Side-chain substitutions in a nanobody against a Hyalangium acyl carrier protein

The helical site on this acyl carrier protein from Hyalangium posed a mixed chemical problem. Methionine, leucine and tyrosine side chains lay beside charged and amide groups, so a binder had to cover nonpolar surface without leaving polar atoms buried and unpaired. All structures and binding effects described here were computed, not measured.

Target sequence: MHRLEPAPRRGPALDRDELVAWMQDAIREIRLDLSREQVEEEASLVHDLGFDSLALEGLMARVKARFPSVDLTPWYMRAAQHGQDSLATLVDFLLQMDARNPPREGDET

Starting nanobody: QVQLVESGGGLVQPGGSLRLSCAASGIIINKYFMGWYRQAPGKQRELVARSLSLLLTEYADSVKGRFTISRDNDKSTVYLQMNSLKPEDTAVYYCNINRAFPTGRDDDESWGQGTQVTVSS

Co-folded model of the target and the binder:
Amino acid sequence: MHRLEPAPRRGPALDRDELVAWMQDAIREIRLDLSREQVEEEASLVHDLGFDSLALEGLMARVKARFPSVDLTPWYMRAAQHGQDSLATLVDFLLQMDARNPPREGDET
Amino acid sequence: QVQLVESGGGLVQPGGSLRLSCAASGIIINKYFMGWYRQAPGKQRELVARSLSLLLTEYADSVKGRFTISRDNDKSTVYLQMNSLKPEDTAVYYCNINRAFPTGRDDDESWGQGTQVTVSS
Repeated sequence: MHRLEPAPRRGPALDRDELVAWMQDAIREIRLDLSREQVEEEASLVHDLGFDSLALEGLMARVKARFPSVDLTPWYMRAAQHGQDSLATLVDFLLQMDARNPPREGDET
Repeated sequence: QVQLVESGGGLVQPGGSLRLSCAASGIIINKYFMGWYRQAPGKQRELVARSLSLLLTEYADSVKGRFTISRDNDKSTVYLQMNSLKPEDTAVYYCNINRAFPTGRDDDESWGQGTQVTVSS
């Protein structure tokens, strides 16, 4: 790479530990009955934490509110159809989507 | 038992509109992907539109911008608003449900009987 890219229209770089903590808080706000110990990174939202469709919609809505440009469909399809529905899979998906959308100069408004 | 009843098909001129409905009974529809597939004579059944959740939808490229899927959980019903219809939209349209997290039970997937849509001048 022969030049530094400017960082237009980007917020702070995502920190995985911060995103995990944020997601744990969001999950417990949706499910007030869950203890901190239950909301492990690798726990299945549906099978370990008992998330129903309404709770999943609520979580996705909170994620969409923070990350409005991210399309959650690929993650949701893997979660729903292939059991890849842990907090870690959603966090890693968001990190992957951020890495794939680098800043672009003057291309779009 | 899951039962799906489609309605709203018919004959329409090119450029016209139709609204398809699919009423589901015997399920809690917010646990299901709900959508519409179509099959023209001699062709394979293809996805038209699918509601994965209240927030997430999929459309076939050929219908984007012209068709809109929506759901009404209180009526256990999914709708397909079809605008700017073209002769190539002529097909039998089938409602489909698919459980988001399959259980292996016989209510994981179900199909309606189909409703004919014919777009002809």

Residues were numbered sequentially along each chain, not by an antibody scheme. In the starting model, the binder's Phe33 in CDR1 lay against target Tyr76, Met77, Ala80 and Gln81. CDR2 spanned target Glu57, Met60 and Tyr76, while CDR3 hydrogen-bonded to Gln81 and reached Val46. This design served as the first running best.

The first design introduced N98L, and its predicted effect on binding was favorable. Binder Asn98 in CDR3 had made no lasting contact, whereas leucine rested against target Gln81. A nonpolar side chain plausibly suited the methylene portion of that glutamine. N98L was carried forward.

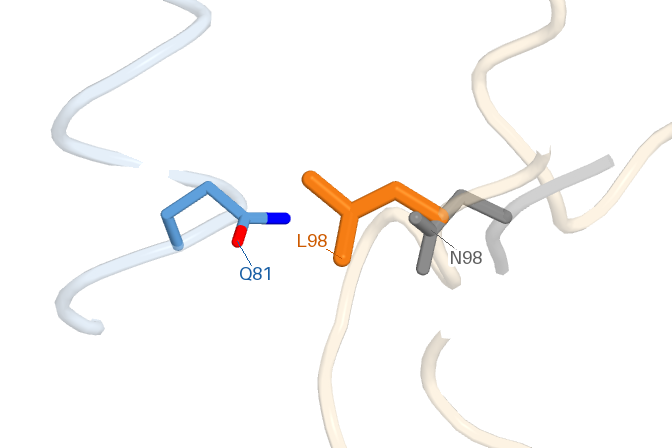
N98L beside target Gln81, with the old side chain in gray, the new one in orange and target residues in blue. Each close-up shows one of several predicted models, with close polar atoms joined by dashes; the text counts only contacts that most of the models share.

With P102L in CDR3, the binder was predicted to bind less readily. Leucine touched target Gln81 as proline had, but binder Leu98 lost its contact with that residue. Proline's compact, rigid ring may have helped arrange the loop around Gln81. The substitution was dropped.

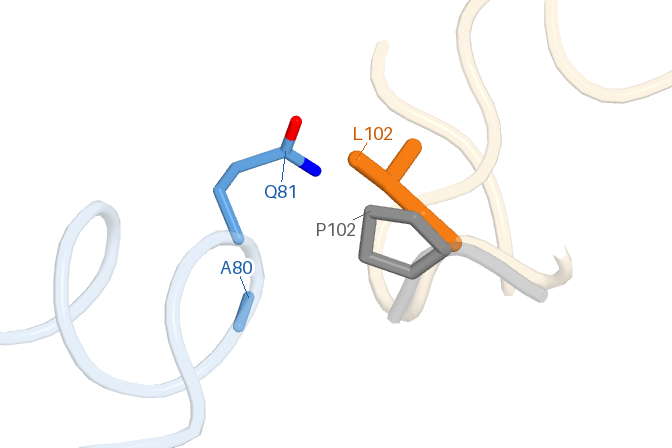
P102L with target Ala80 and Gln81.

According to the prediction, A100R/F101L made the binder much worse at holding the target. Binder Ala100 had formed a backbone hydrogen bond with target Gln81, and Phe101 had covered target Val46, Leu56 and Ala80. The variant could not be placed reliably. Leucine may have filled that nonpolar patch poorly, but its effect could not be separated from the arginine's.

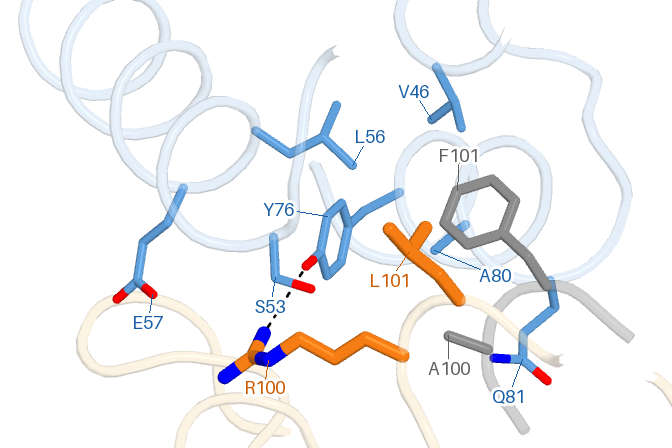
A100R/F101L with target Val46, Leu56, Glu57, Ala80 and Gln81.

Carrying S53G/A100K, the binder was improved in predicted binding relative to the running best. In CDR2, glycine gave up the hydrogen bond from binder Ser53 to target Glu57 and only grazed that residue. Lys100 kept the backbone bond to Gln81, lay against the target's Ser53 and formed a salt bridge with Glu57. The acid thus traded a neutral partner for a charged one, a plausible gain, although neither substitution was tested alone. Both were retained.

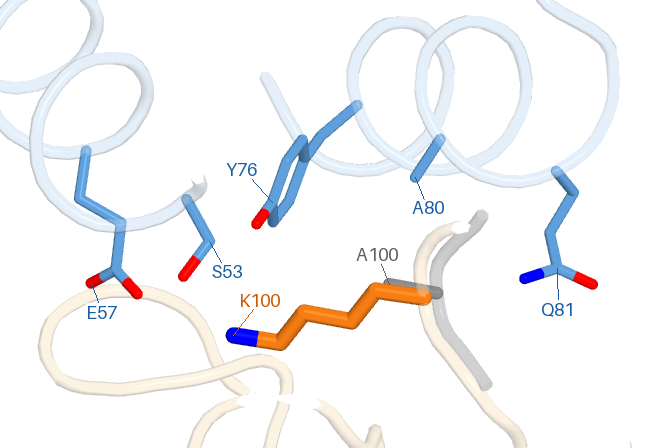
A100K with target Ser53, Glu57, Tyr76 and Gln81.

The computed effect of G53Y was strongly unfavorable. Binder Gly53 had sat at the edge of contact with target Glu57, and tyrosine yielded no dependable complex. A large ring probably crowded the space where CDR2 and Lys100 approached the acid.

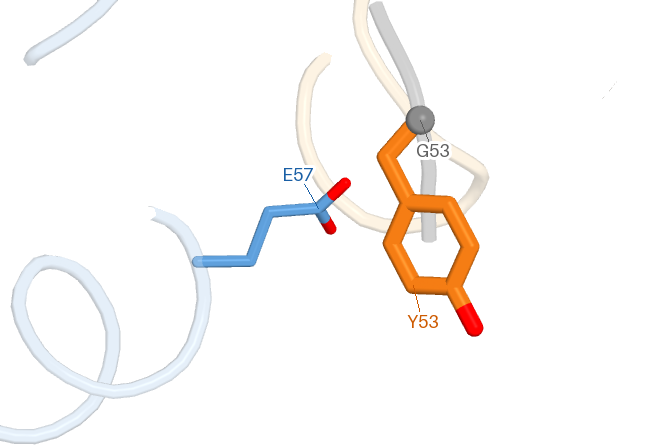
G53Y, overlaid on the earlier design's pose, with target Glu57.

With N30S/D106E, the binder was expected to bind about as before. In CDR1, Ser30 made a backbone hydrogen bond with the target's Ser53, which Asn30 had only brushed. Neither acid at CDR3 position 106 engaged the target steadily. The added bond brought no evident benefit, and the pair was not kept.

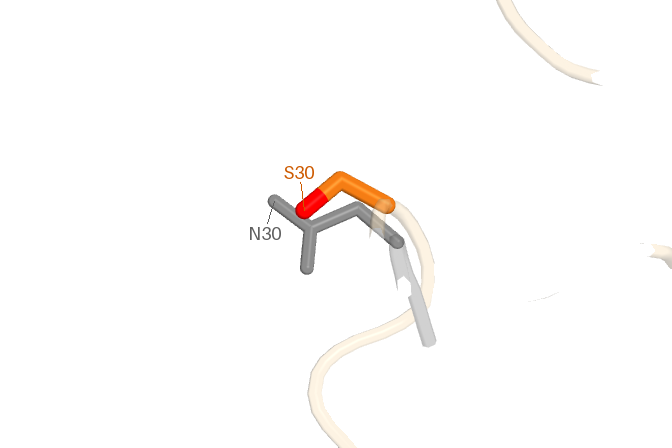
N30S, with no target residue close enough to be drawn.

P102F was predicted to leave the binder far worse at holding the target. The contact between binder Pro102 and target Gln81 gave way to an uncertain pose. As with leucine, added bulk or lost backbone restraint could have been responsible.

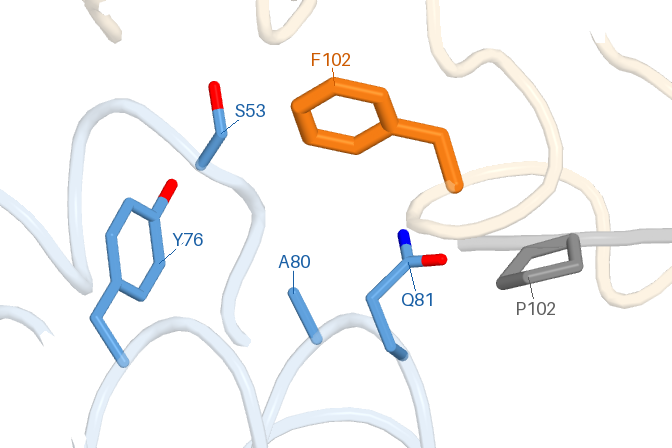
P102F, overlaid on the earlier design's pose, with target Tyr76, Ala80 and Gln81.

Relative to the running best, the design carrying G53A/L98S was severely impaired in modelled binding. It added a methyl group near target Glu57 and removed the leucine that had rested on target Gln81, and no credible pose emerged. Either substitution might have been at fault, particularly as the starting design had accommodated serine at binder position 53.

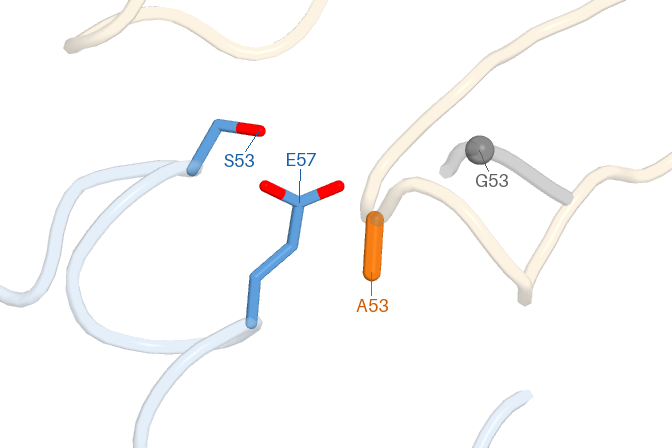
G53A with target Ser53 and Glu57.

For L56Q, the predicted effect on binding was markedly unfavorable. Binder Leu56 in CDR2 had nestled against target Met60, Leu72 and Tyr76, whereas the glutamine variant had no well-defined placement. An amide would be costly to strip of water on such a largely nonpolar surface, which may explain the loss.

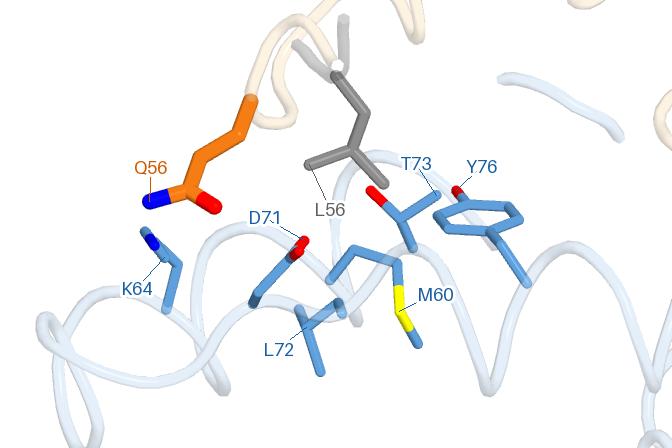
L56Q with target Met60, Leu72 and Tyr76.

Given F33Y, the binder was computed to bind far less readily. Binder Phe33 had fitted among target Tyr76, Met77, Ala80 and Gln81, and the tyrosine variant could not be positioned with confidence. Since only a hydroxyl was added, the site probably lacked either room or a hydrogen-bond partner for it.

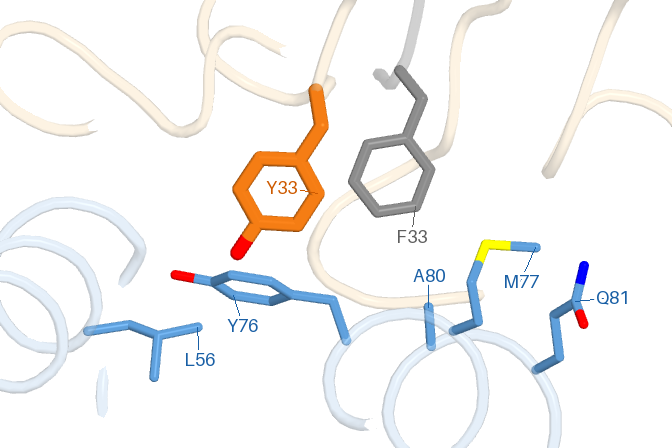
F33Y with target Tyr76, Met77, Ala80 and Gln81.

The prediction for F33L/R50L was a binder much worse at holding the target. The pair removed the same aromatic ring and a CDR2 arginine that had lightly touched target Met77, leaving the pose unresolved. This was consistent with a close fit at binder position 33, although R50L may have contributed.

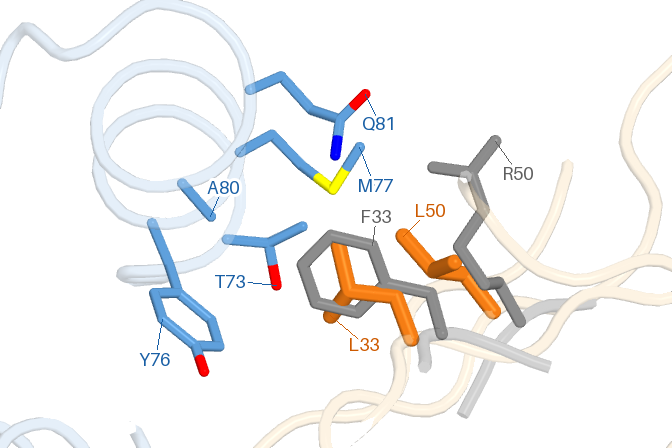
F33L/R50L, overlaid on the earlier design's pose, with target Tyr76, Met77, Ala80 and Gln81.

Carrying P102Y, the binder was greatly impaired in predicted binding against the running best. Tyrosine still lay against target Gln81, so the contacts did not explain the decline. Leucine, phenylalanine and tyrosine had now all fared worse than proline, suggesting that its small size or backbone constraint mattered.

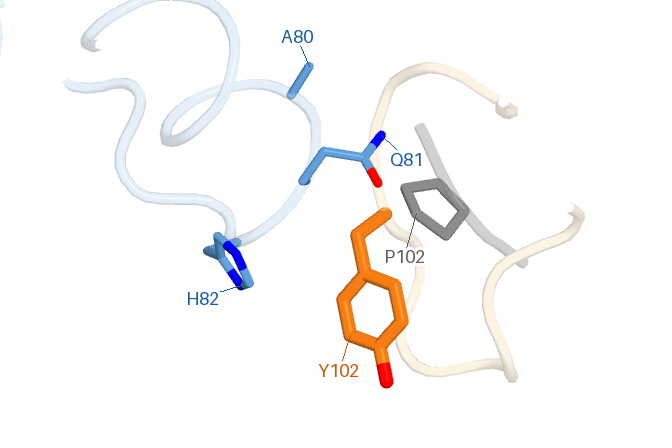
P102Y with target Ala80, Gln81 and His82.

The modelled effect of L54G/T57D/F101R was heavily unfavorable, with no trustworthy pose. Binder Leu54 had contacted target Glu57 and bonded to it through the backbone, Thr57 had skimmed target Thr73, and Phe101 had covered target Val46, Ser53, Leu56 and Ala80. A charge on that mostly nonpolar patch was a plausible liability, but the substitutions were not isolated.

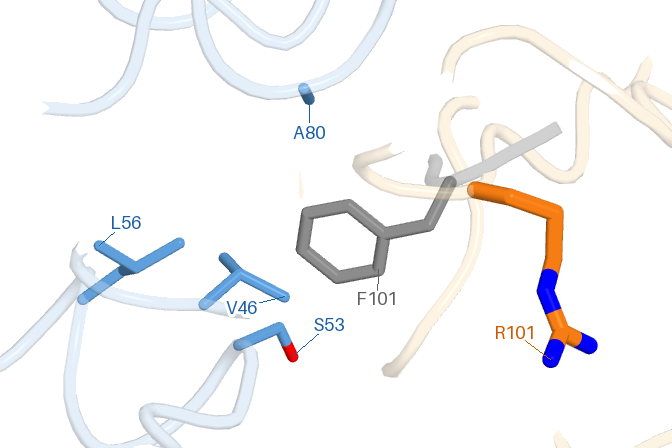
F101R, overlaid on the earlier design's pose, with target Val46, Ser53, Leu56 and Ala80.

With L52R/L55M/F101L, the binder was expected to bind much less readily, and its placement was again uncertain. Binder Leu52 had lain across target Thr73, Tyr76 and Met77, while Leu55 had contacted target Glu57 and Ala61. Every design lacking Phe101 had fared badly, but each carried other substitutions, here including a charge facing largely nonpolar surface.

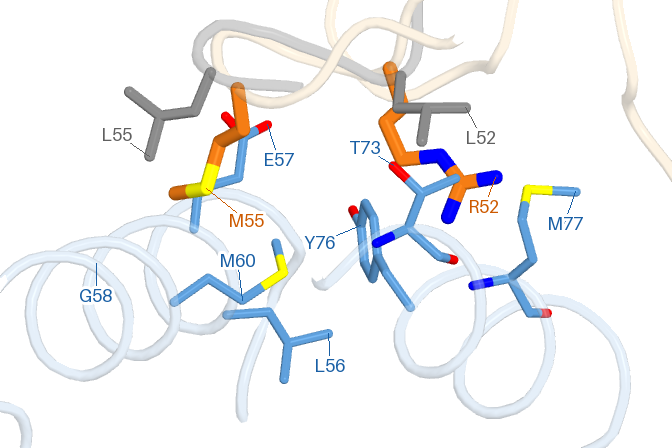
L52R/L55M, overlaid on the earlier design's pose, with target Glu57, Met60, Thr73, Tyr76 and Met77.

According to the prediction, L55H made the binder worse at holding the target. Histidine kept neither the leucine's backbone hydrogen bond to target Glu57 nor its side-chain contacts. Binder Leu54 also lost its bond to Glu57 and replaced binder Leu56 against target Met60, while Arg50 gained contact with target Met77. The more polar ring appeared to have shifted CDR2 as a whole.

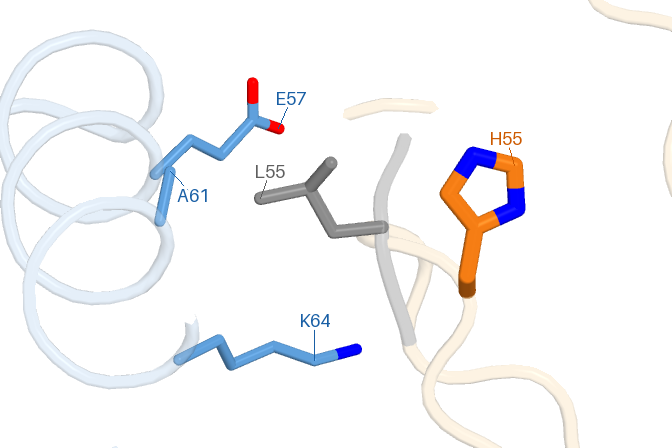
L55H with target Glu57, Ala61 and Lys64.

Carrying L56F/T57S/D106E, the binder was improved in computed binding over the running best. Where binder Leu56 had touched target Met60, Leu72 and Tyr76, phenylalanine lay along Glu57, Met60, Ala61 and Lys64. Binder Ser57 lost threonine's slight touch on target Thr73, and Glu106 made no stable contact. Binder Arg50 took over from Leu52 at target Met77, while Leu54 lost its packing against Glu57 and Leu55 its contact with Ala61. The ring's coverage of the helix was a plausible source of the gain, but it was not tested alone. All three substitutions were kept.

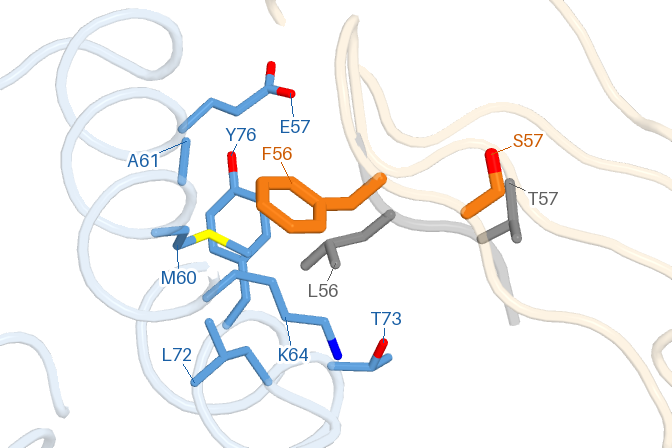
L56F/T57S with target Glu57, Met60, Ala61, Lys64 and Thr73.

This design, S53G/L56F/T57S/N98L/A100K/D106E relative to the start, was the best overall. It was predicted to bind far better than the starting nanobody, with moderate confidence in the modelled interface.

Final nanobody: QVQLVESGGGLVQPGGSLRLSCAASGIIINKYFMGWYRQAPGKQRELVARSLGLLFSEYADSVKGRFTISRDNDKSTVYLQMNSLKPEDTAVYYCNILRKFPTGREDDESWGQGTQVTVSS

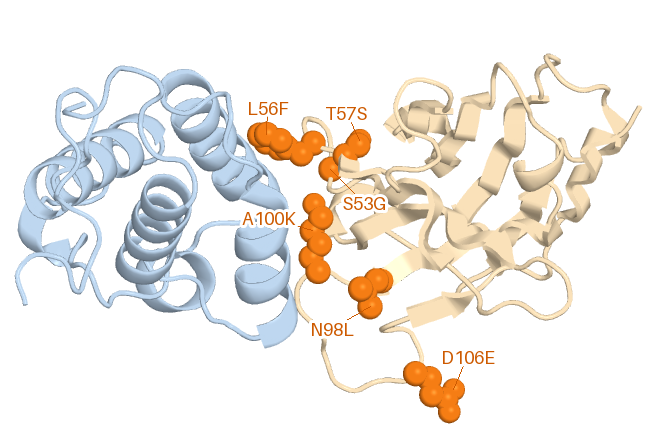
The final complex, with the target in pale blue, the binder in pale orange and side chains differing from the start as orange spheres.

The predictions favored nonpolar coverage combined with polar pairing at target Glu57 and Gln81. The best binder placed Phe33 among target Tyr76, Met77, Ala80 and Gln81, Phe101 on target Val46, Leu56 and Ala80, Leu52 on Tyr76, and a large hydrophobic residue at position 56 against Met60. Target Glu57 was met by binder Lys100 and the backbones of Leu54 and Leu55, with a small residue at position 53. Target Gln81 was flanked by binder Leu98 and Pro102 and bonded to the CDR3 backbone. The predictions disfavored a hydroxyl on the ring at binder position 33, tyrosine at 53, histidine at 55, glutamine at 56 and larger replacements for Pro102. Evidence for the particular residues at 52, 54, 100 and 101 was less direct, because they changed only alongside others.